The target is the thioesterase domain-containing protein of Amedibacterium intestinale.

Target sequence: MEKSLFEERVSYFIQQRQEKKDTINAMLQMQLVSINSEEKKVVIKFTVSTWELNPYQTLHGGIISAMADVAMGCVCYASSNAAATPTLQMSVSFIKAIKEGDEVLVEAICDHAGSRIAQARAFVSLIKDSSCYVNAHGSYAINLKQNKE

Starting binder sequence: SELVREAERAIDEAIRLMREVDREYERNGDLDEDDYIKAQNALFEAAALYRKAARNGGDVRGLRRATKRALKEAGLEAPELKSLASHLLSVVNE

Folding the sequences together gives this model.
């Protein structure tokens, strides 16, 4: 049942964000690729769209950061009893440029879920190239109820 | 059909707990933290059991209809509970 609960929480997290159409998370067009409850890991796919590009025709660093953020928030949510896991801090390292049309894979792992704070990391690669394009780490609040809406 | 009955009991319990939390929300303008966690976990367990019943050849058509009706009749007001209800609706409509 714990394996089923992790998977159900991941499914809920992604569905909730897809339902709110005029939000960044909905516009990213997330596609859940895999769930590994034992490793507290998810892989989410994103396809790079024209609106996401910077003037240099590569994926905007802020958009990559949003992709990593939602994936890390997801595993932290799924690893806890939280009602919400808002971002406390995040650090992103941009290593290689991502281009229009690339299919981005974000692998996120929850390393620790304490009573009030969870910690996660993300690894960003492409379907066509498994090398590291971006890596991130962050901490997320474990809120036992949502404070806004 | 044992899986279907198990899913039905879990769905009924999840909705009951959600309604209790929603009544507290309506009285107090806020959710009790422990009661919300219980309702959330009950809902996720119910969703998982429904999927298990469906995957293992259970006839879930009646349970789907009953779940949709019960969620509509519950009339949940708290945003957090509406989000949970939406998830269960999505699961049973698969």
């Amino acid at each position: 049942m714990e394996k089923s609960l992790f998977e159900e929480r991941v499914s809920y997290f992604i569905q909730q964000r897809q339902e709110k159409k005029d939000t960044i998370n909905a516009m990213l067009q997330m596609q859940l690729v895999s769930i590994n409850s034992e490793e507290k890991k998810v892989v989410i796919k994103f396809t790079v769209s024209t609106w996401e590009l910077n003037p240099y025709q590569t994926l905007h660093g802020g958009i990559i950061s949003a992709m990593a953020d939602v994936a890390m928030g997801c595993v932290c949510y799924a690893s806890s009893n939280a009602a919400a896991t808002p971002t406390l801090q995040m650090s992103v390292s941009f290593i290689k440029a991502i281009k229009e049309g690339d299919e981005v894979l974000v692998e996120a792992i929850c390393d620790h879920a304490g009573s009030r704070i969870a910690q996660a990391r993300a690894f960003v690669s492409l379907i066509k190239d498994s090398s590291c394009y971006v890596n991130a780490h962050g901490s997320y609040a474990i809120n036992l109820k949502q404070n806004k809406e | 059909s044992e899986l279907v009955r198990e899913a039905e009991r879990a769905i009924d319990e999840a909705i009951r707990l959600m309604r209790e939390v929603d009544r507290e929300y309506e009285r107090n303008g806020d959710l009790d933290e422990d009661d919300y966690i219980k309702a959330q976990n009950a809902l996720f367990e119910a969703a998982a059991l429904y999927r298990k019943a469906a995957r293992n050849g259970g006839d879930v058509r009646g349970l789907r209809r009953a779940t949709k009706r019960a969620l509509k009749e519950a009339g949940l007001e708290a945003p957090e509970l509406k989000s949970l209800a939406s998830h269960l609706l999505s699961v049973v409509n698969e």

All structures and binding effects here are model predictions, and experiments could show otherwise.

The first mutant is E33N/Q40L/R51Q/S86N. In the starting binder, E33 rests on target L144, Q40 hydrogen-bonds to target Y77, R51 forms a salt bridge with target E8, and S86 hydrogen-bonds to target Q15 and E19. The mutant is expected to be a much weaker binder. No reliable bound structure emerges, perhaps because several polar pairings are disturbed together.

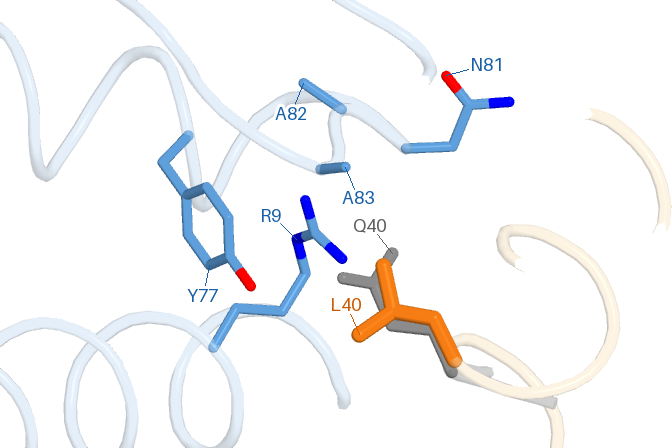
Q40L near target Y77, N81 and A82, with the old side chain gray, the new one orange and target residues blue. The close-ups each come from a single predicted structure, whose polar contacts are dashed; the text goes by what most predictions agree on, which may be fewer bonds.

L84V shortens a helix 4 side chain lying against target Y12. Predicted binding is essentially unchanged, and the starting design remains the reference. Valine still meets the ring, suggesting that a smaller aliphatic group suffices. New hydrogen bonds from binder S83 to target Y12 and binder S90 to target Q15 bring no evident benefit.

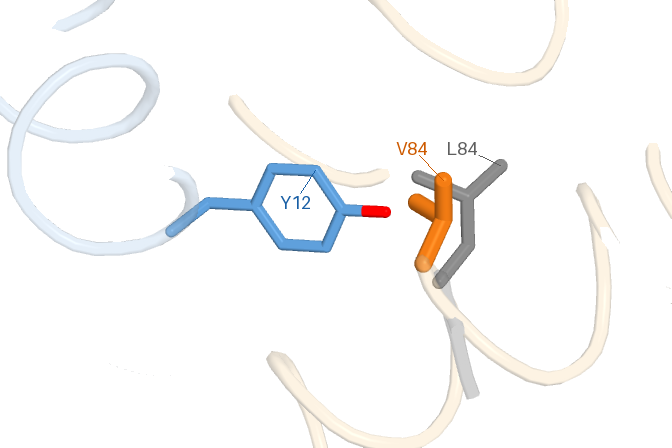
L84V beside target Y12.

Q40L/A47H/S83Y/H87F alters the partner of target Y77 and residues touching target E8 (A47) and Y12 (S83). H87 hydrogen-bonds to target E8 and Q15 and lies against S11 and Y12. A much weaker binder is expected. The complex cannot be modelled with confidence; crowding at positions 47 and 83 and lost hydrogen bonding at 40 and 87 are both plausible causes.

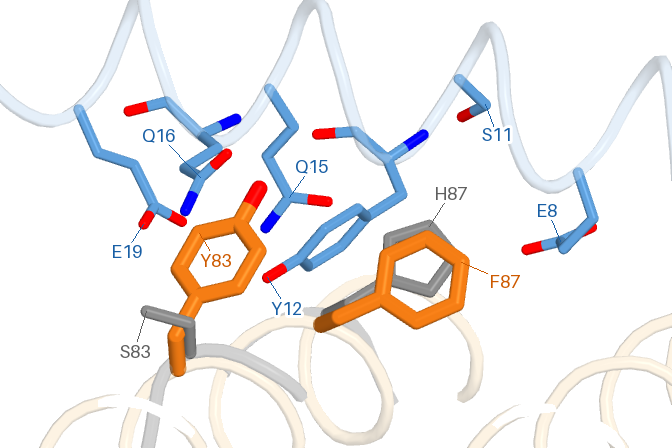
H87F and S83Y, overlaid on the reference pose, near target E8, Y12 and Q15.

Y36F/S86R removes the hydroxyl from a helix 2 ring touching target A83 and replaces the serine bonded to target Q15 and E19. This mutant is expected to be a stronger binder and becomes the reference. F36 keeps the A83 contact, while R86 lies along target E19 and forms a salt bridge with it. Charge pairing is a likely reason, although neither substitution is tried alone.

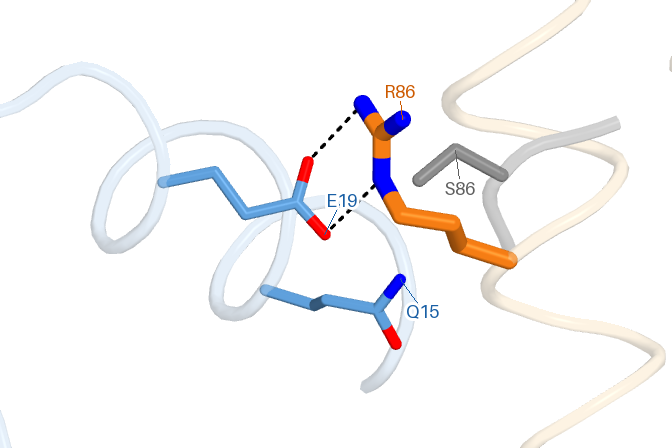
S86R with target Q15 and E19.

In D32S/Q40L, loop residue D32 has no lasting target contact, whereas Q40 hydrogen-bonds to target Y77 and the backbone of A82. The expectation is a much weaker binder, with no dependable pose. Leucine cannot make the amide's hydrogen bonds, and its presence in three mutants that fare this way casts suspicion on it, though it never appears alone.

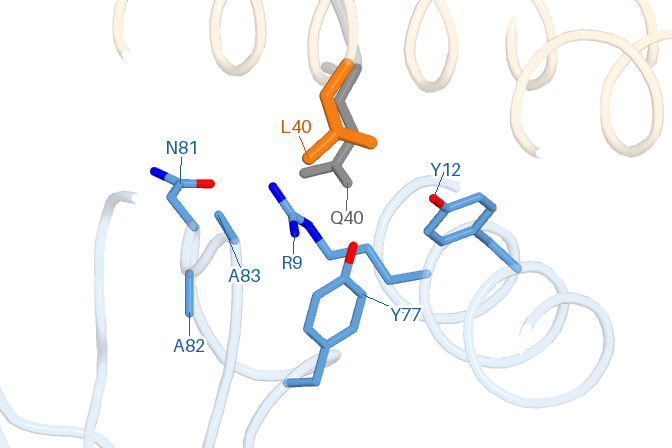
Q40L among target Y77, N81, A82 and A83.

H87Y replaces the histidine that hydrogen-bonds to target E8 and sits against S11 and Y12. The result is expected to be a much stronger binder and is adopted as the reference. Tyrosine preserves those contacts and adds a hydrogen bond to the backbone of target E8, while binder S90 bonds to target Q15. A longer aromatic side chain with a polar tip probably suits this helix face by combining packing with hydrogen bonding.

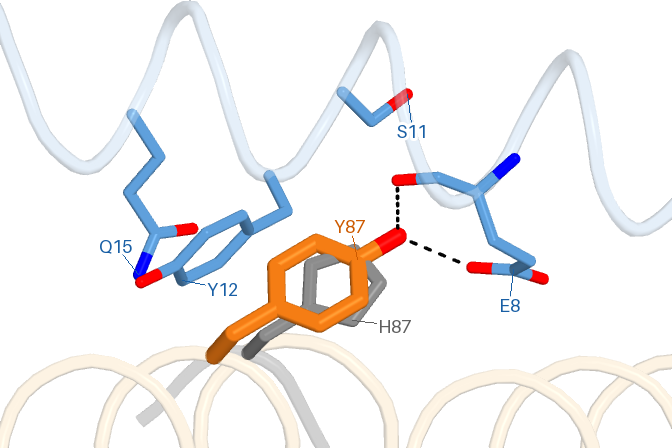
H87Y with target E8, S11, Y12 and Q15.

D34N/I37S/F44W/L84V comes next. D34 makes no steady contact, I37 grazes target N81 and A83, F44 lies against target E8, R9, Y12 and Y77, and L84 touches target Y12. Binding is predicted to be much weaker. W44 reaches target L5 but leaves Y77, S37 only brushes target N81, and binder Q40 loses its bond to target A82, despite gains elsewhere such as a salt bridge from binder D30 to target K145. Since L84V was neutral earlier, the bulkier ring and the smaller, polar residue 37 are likelier causes.

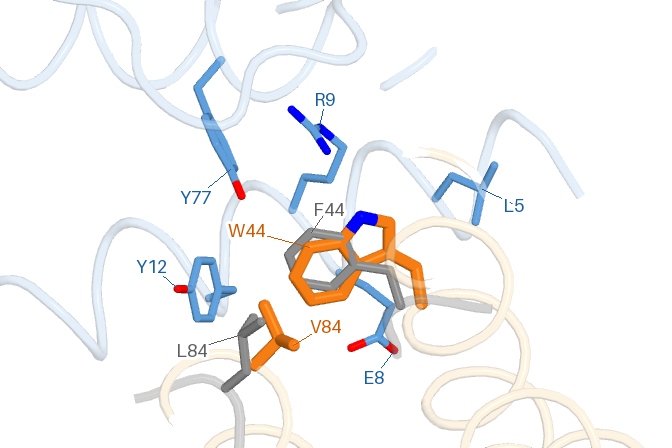
F44W and L84V near target L5, E8, R9, Y12 and Y77.

D34L/F36I/F44L/R51L puts aliphatic residues in place of the noncontacting D34, the ring on target A83, the ring beside target R9 and Y12, and the arginine paired with target E8. It is expected to be a much weaker binder. No trustworthy complex is obtained, possibly because broad aromatic surfaces and a salt bridge go at once.

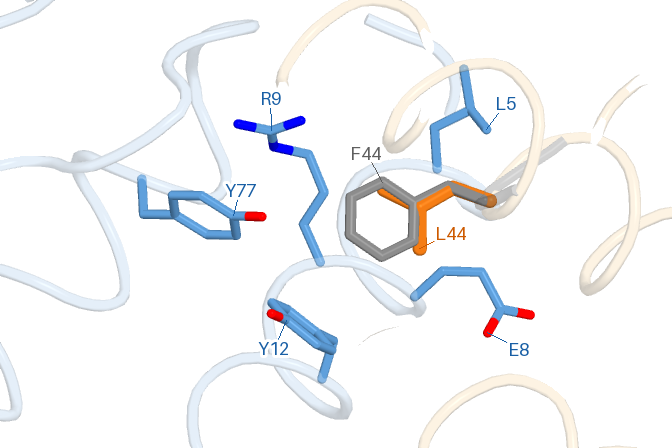
F44L, overlaid on the reference pose, near target E8, R9, Y12 and Y77.

In D34N/N41Y/L84I/Y87M, D34 again has no target partner, N41 hydrogen-bonds to target R9, L84 touches target Y12, and Y87 bonds to target E8. The prediction is for much weaker binding, with an uncertain pose. Methionine lacks the ring and hydroxyl that proved useful at position 87, which may explain part of the decline.

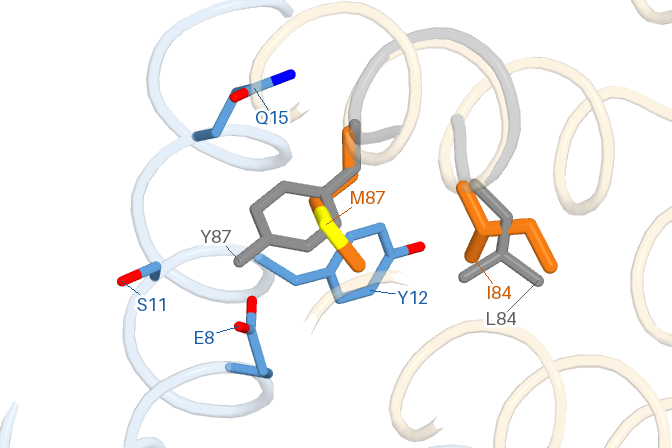
Y87M and L84I, overlaid on the reference pose, near target E8, S11 and Y12.

L31P changes a loop residue that has no steady target contact in the reference. Expected binding stays about level, and proline is not retained. It makes no contact either, and the loop apparently tolerates its restricted backbone.

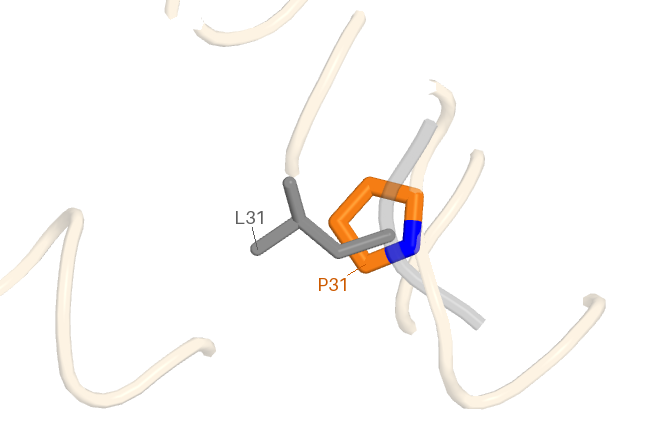
L31P, with no target residue close enough to show.

Q40R/L84M replaces the glutamine bonded to target Y77 and A82 and the leucine on target Y12. A weaker binder is expected. M84 still touches Y12, and R40 bonds to the backbone of target N81 and A82 but loses Y77. Binder F36 and F44 also part from target A83 and Y77, respectively, although I37 and E45 gain contacts. Arginine may be too long to preserve the local fit, but methionine could share responsibility.

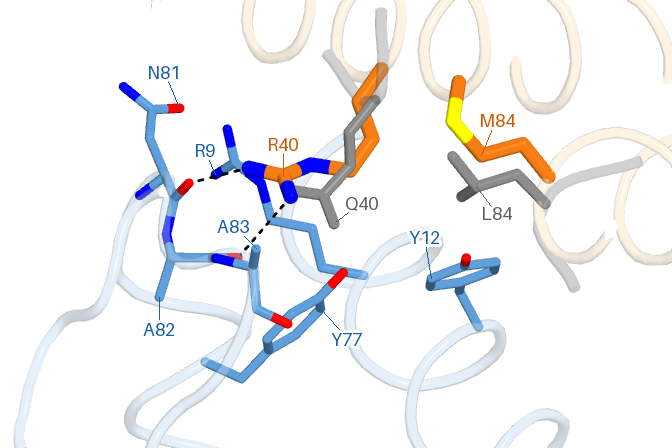
Q40R and L84M near target Y12, Y77, N81 and A82.

In D12R/E33D/I37L/N41E, binder D12 has no target partner, E33 touches target K145, I37 skims target N81 and A83, and N41 bonds to target R9. The mutant is expected to be a stronger binder, and all four substitutions enter the reference. D33 forms a salt bridge with target K145. L37 nestles against target N81, A82, A83 and L144, with a backbone hydrogen bond to N81, and binder Q40 also bonds to N81. R12 makes no contact, E41 gives up the R9 bond, and F44 leaves target Y77. A closer fit to the target's loops probably outweighs these losses, though individual contributions are unresolved.

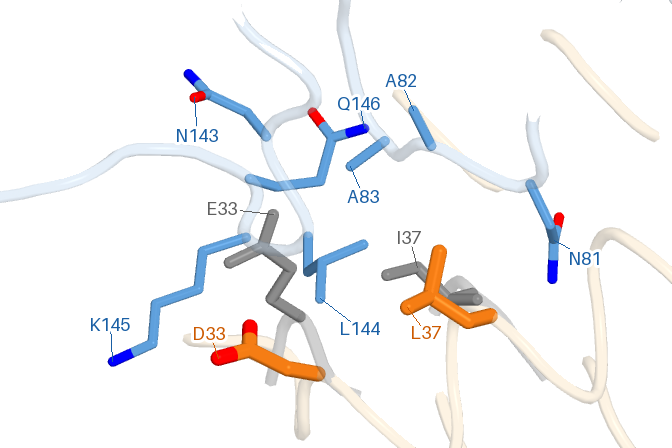
I37L and E33D with target N81, A82, A83, L144 and K145.

D30R reverses the charge of a loop residue that now has no stable target partner. Binding is expected to be about the same, so the reference keeps aspartate. Arginine finds no partner either, consistent with a position peripheral to the interface.

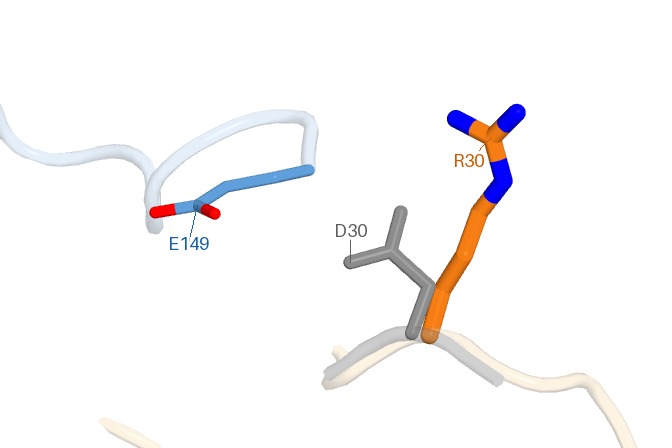
D30R near target E149.

L31Q/F44W/S90Y/V91N changes L31, now against target Q146; F44, against target E8, R9 and Y12; S90, bonded to target Q15; and V91, which brushes target E8. This is expected to be a much weaker binder. No convincing pose results. Larger side chains at 44 and 90 may crowd the target helix, in keeping with the earlier F44W mutant.

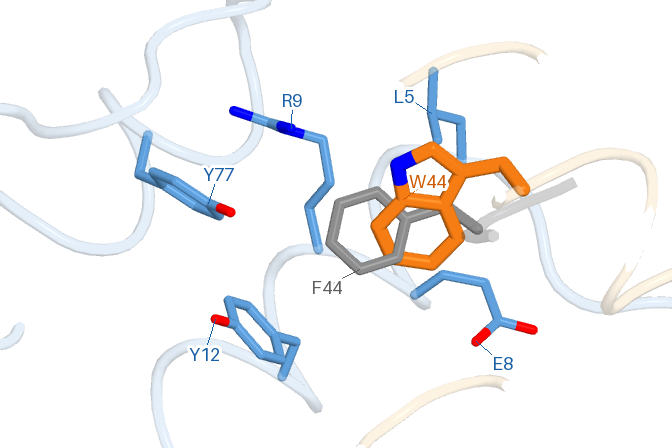
F44W near target L5, E8, R9 and Y12.

L31W/F44E/S83T/L84M alters the leucine on target Q146 and the group of F44, S83 and L84 around target Y12. Predicted binding falls sharply, and the binder cannot be placed reliably. Glutamate at 44 would remove aromatic packing and bring negative charge near target E8, a plausible but unisolated cause.

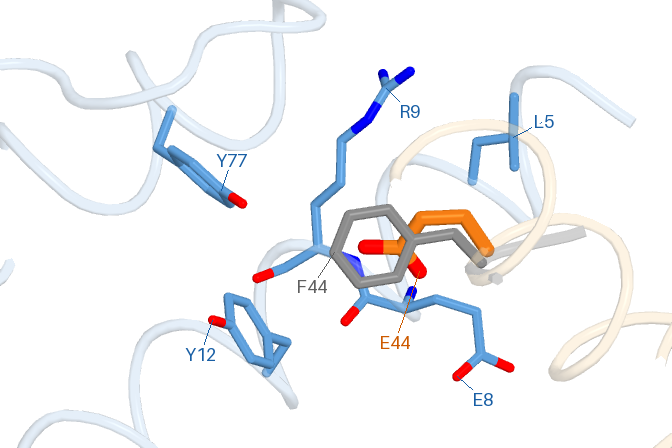
F44E, overlaid on the reference pose, near target E8, R9 and Y12.

F36L/L84Y exchanges the ring on target A83 and Q146 for leucine, and the leucine on target Y12 for a ring. A much weaker binder is the expectation. Y84 still meets Y12, but L36 only grazes target Q146, and binder L37 loses target N81 and A82. The phenylalanine may help seat helix 2 against the loops, or the added bulk at 84 may displace the binder.

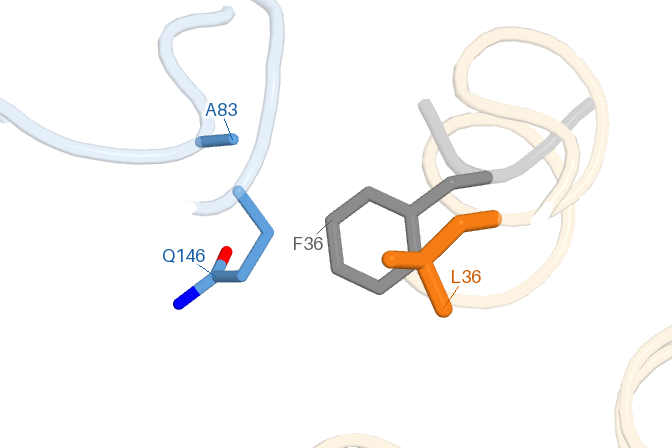
F36L with target A83 and Q146.

L37A/G75K trims the leucine lying against target N81, A82, A83 and L144 and replaces a loop glycine with no target contact. The mutant is expected to be a weaker binder. Neither new residue holds a contact, although binder F44 regains target Y77. Lost packing at 37 is the simplest explanation, but lysine could also disturb the binder's loop.

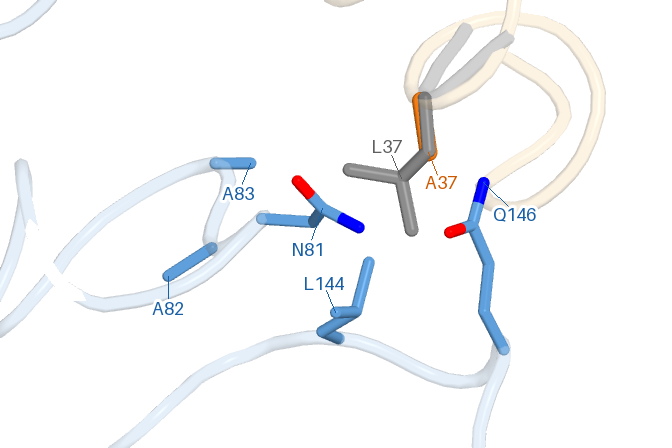
L37A near target N81, A82, A83 and L144.

The best design overall carries D12R/E33D/Y36F/I37L/N41E/S86R/H87Y. It has a confidently modelled interface and is expected to be a much stronger binder than the starting design.

Final binder sequence: SELVREAERAIREAIRLMREVDREYERNGDLDDDDFLKAQEALFEAAALYRKAARNGGDVRGLRRATKRALKEAGLEAPELKSLARYLLSVVNE

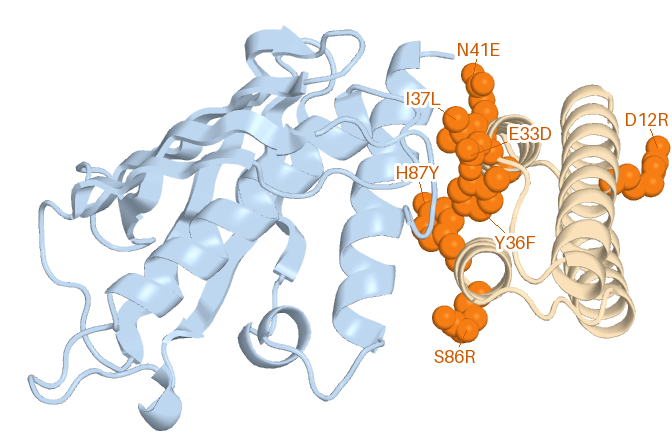
The final complex, with the target pale blue, the binder pale orange and side chains that differ from the start as orange spheres.

The predictions favor a binder that engages two regions of this target. Along the target helix bearing E8, Y12 and E19, the clearest preference is for tyrosine at binder position 87, which supplies both a ring and hydrogen bonding. The favored design also has phenylalanine at 44, leucine at 84 (valine was tolerated), small residues at 47, 83 and 90, and arginines at 51 and 86 to pair with target E8 and E19. Around target Y77, N81 to A83 and L144 to Q146, it has a hydrogen-bonding glutamine at 40, phenylalanine at 36 and leucine at 37 for packing, and aspartate at 33 opposite target K145.

The predictions disfavor mutants that replace Q40 or F44, shrink residue 36 or 37, put a ring at 84, or remove the hydrogen-bonding group at 87, although all these warnings come from combined substitutions. The single changes at binder loop positions 30 and 31 make little predicted difference.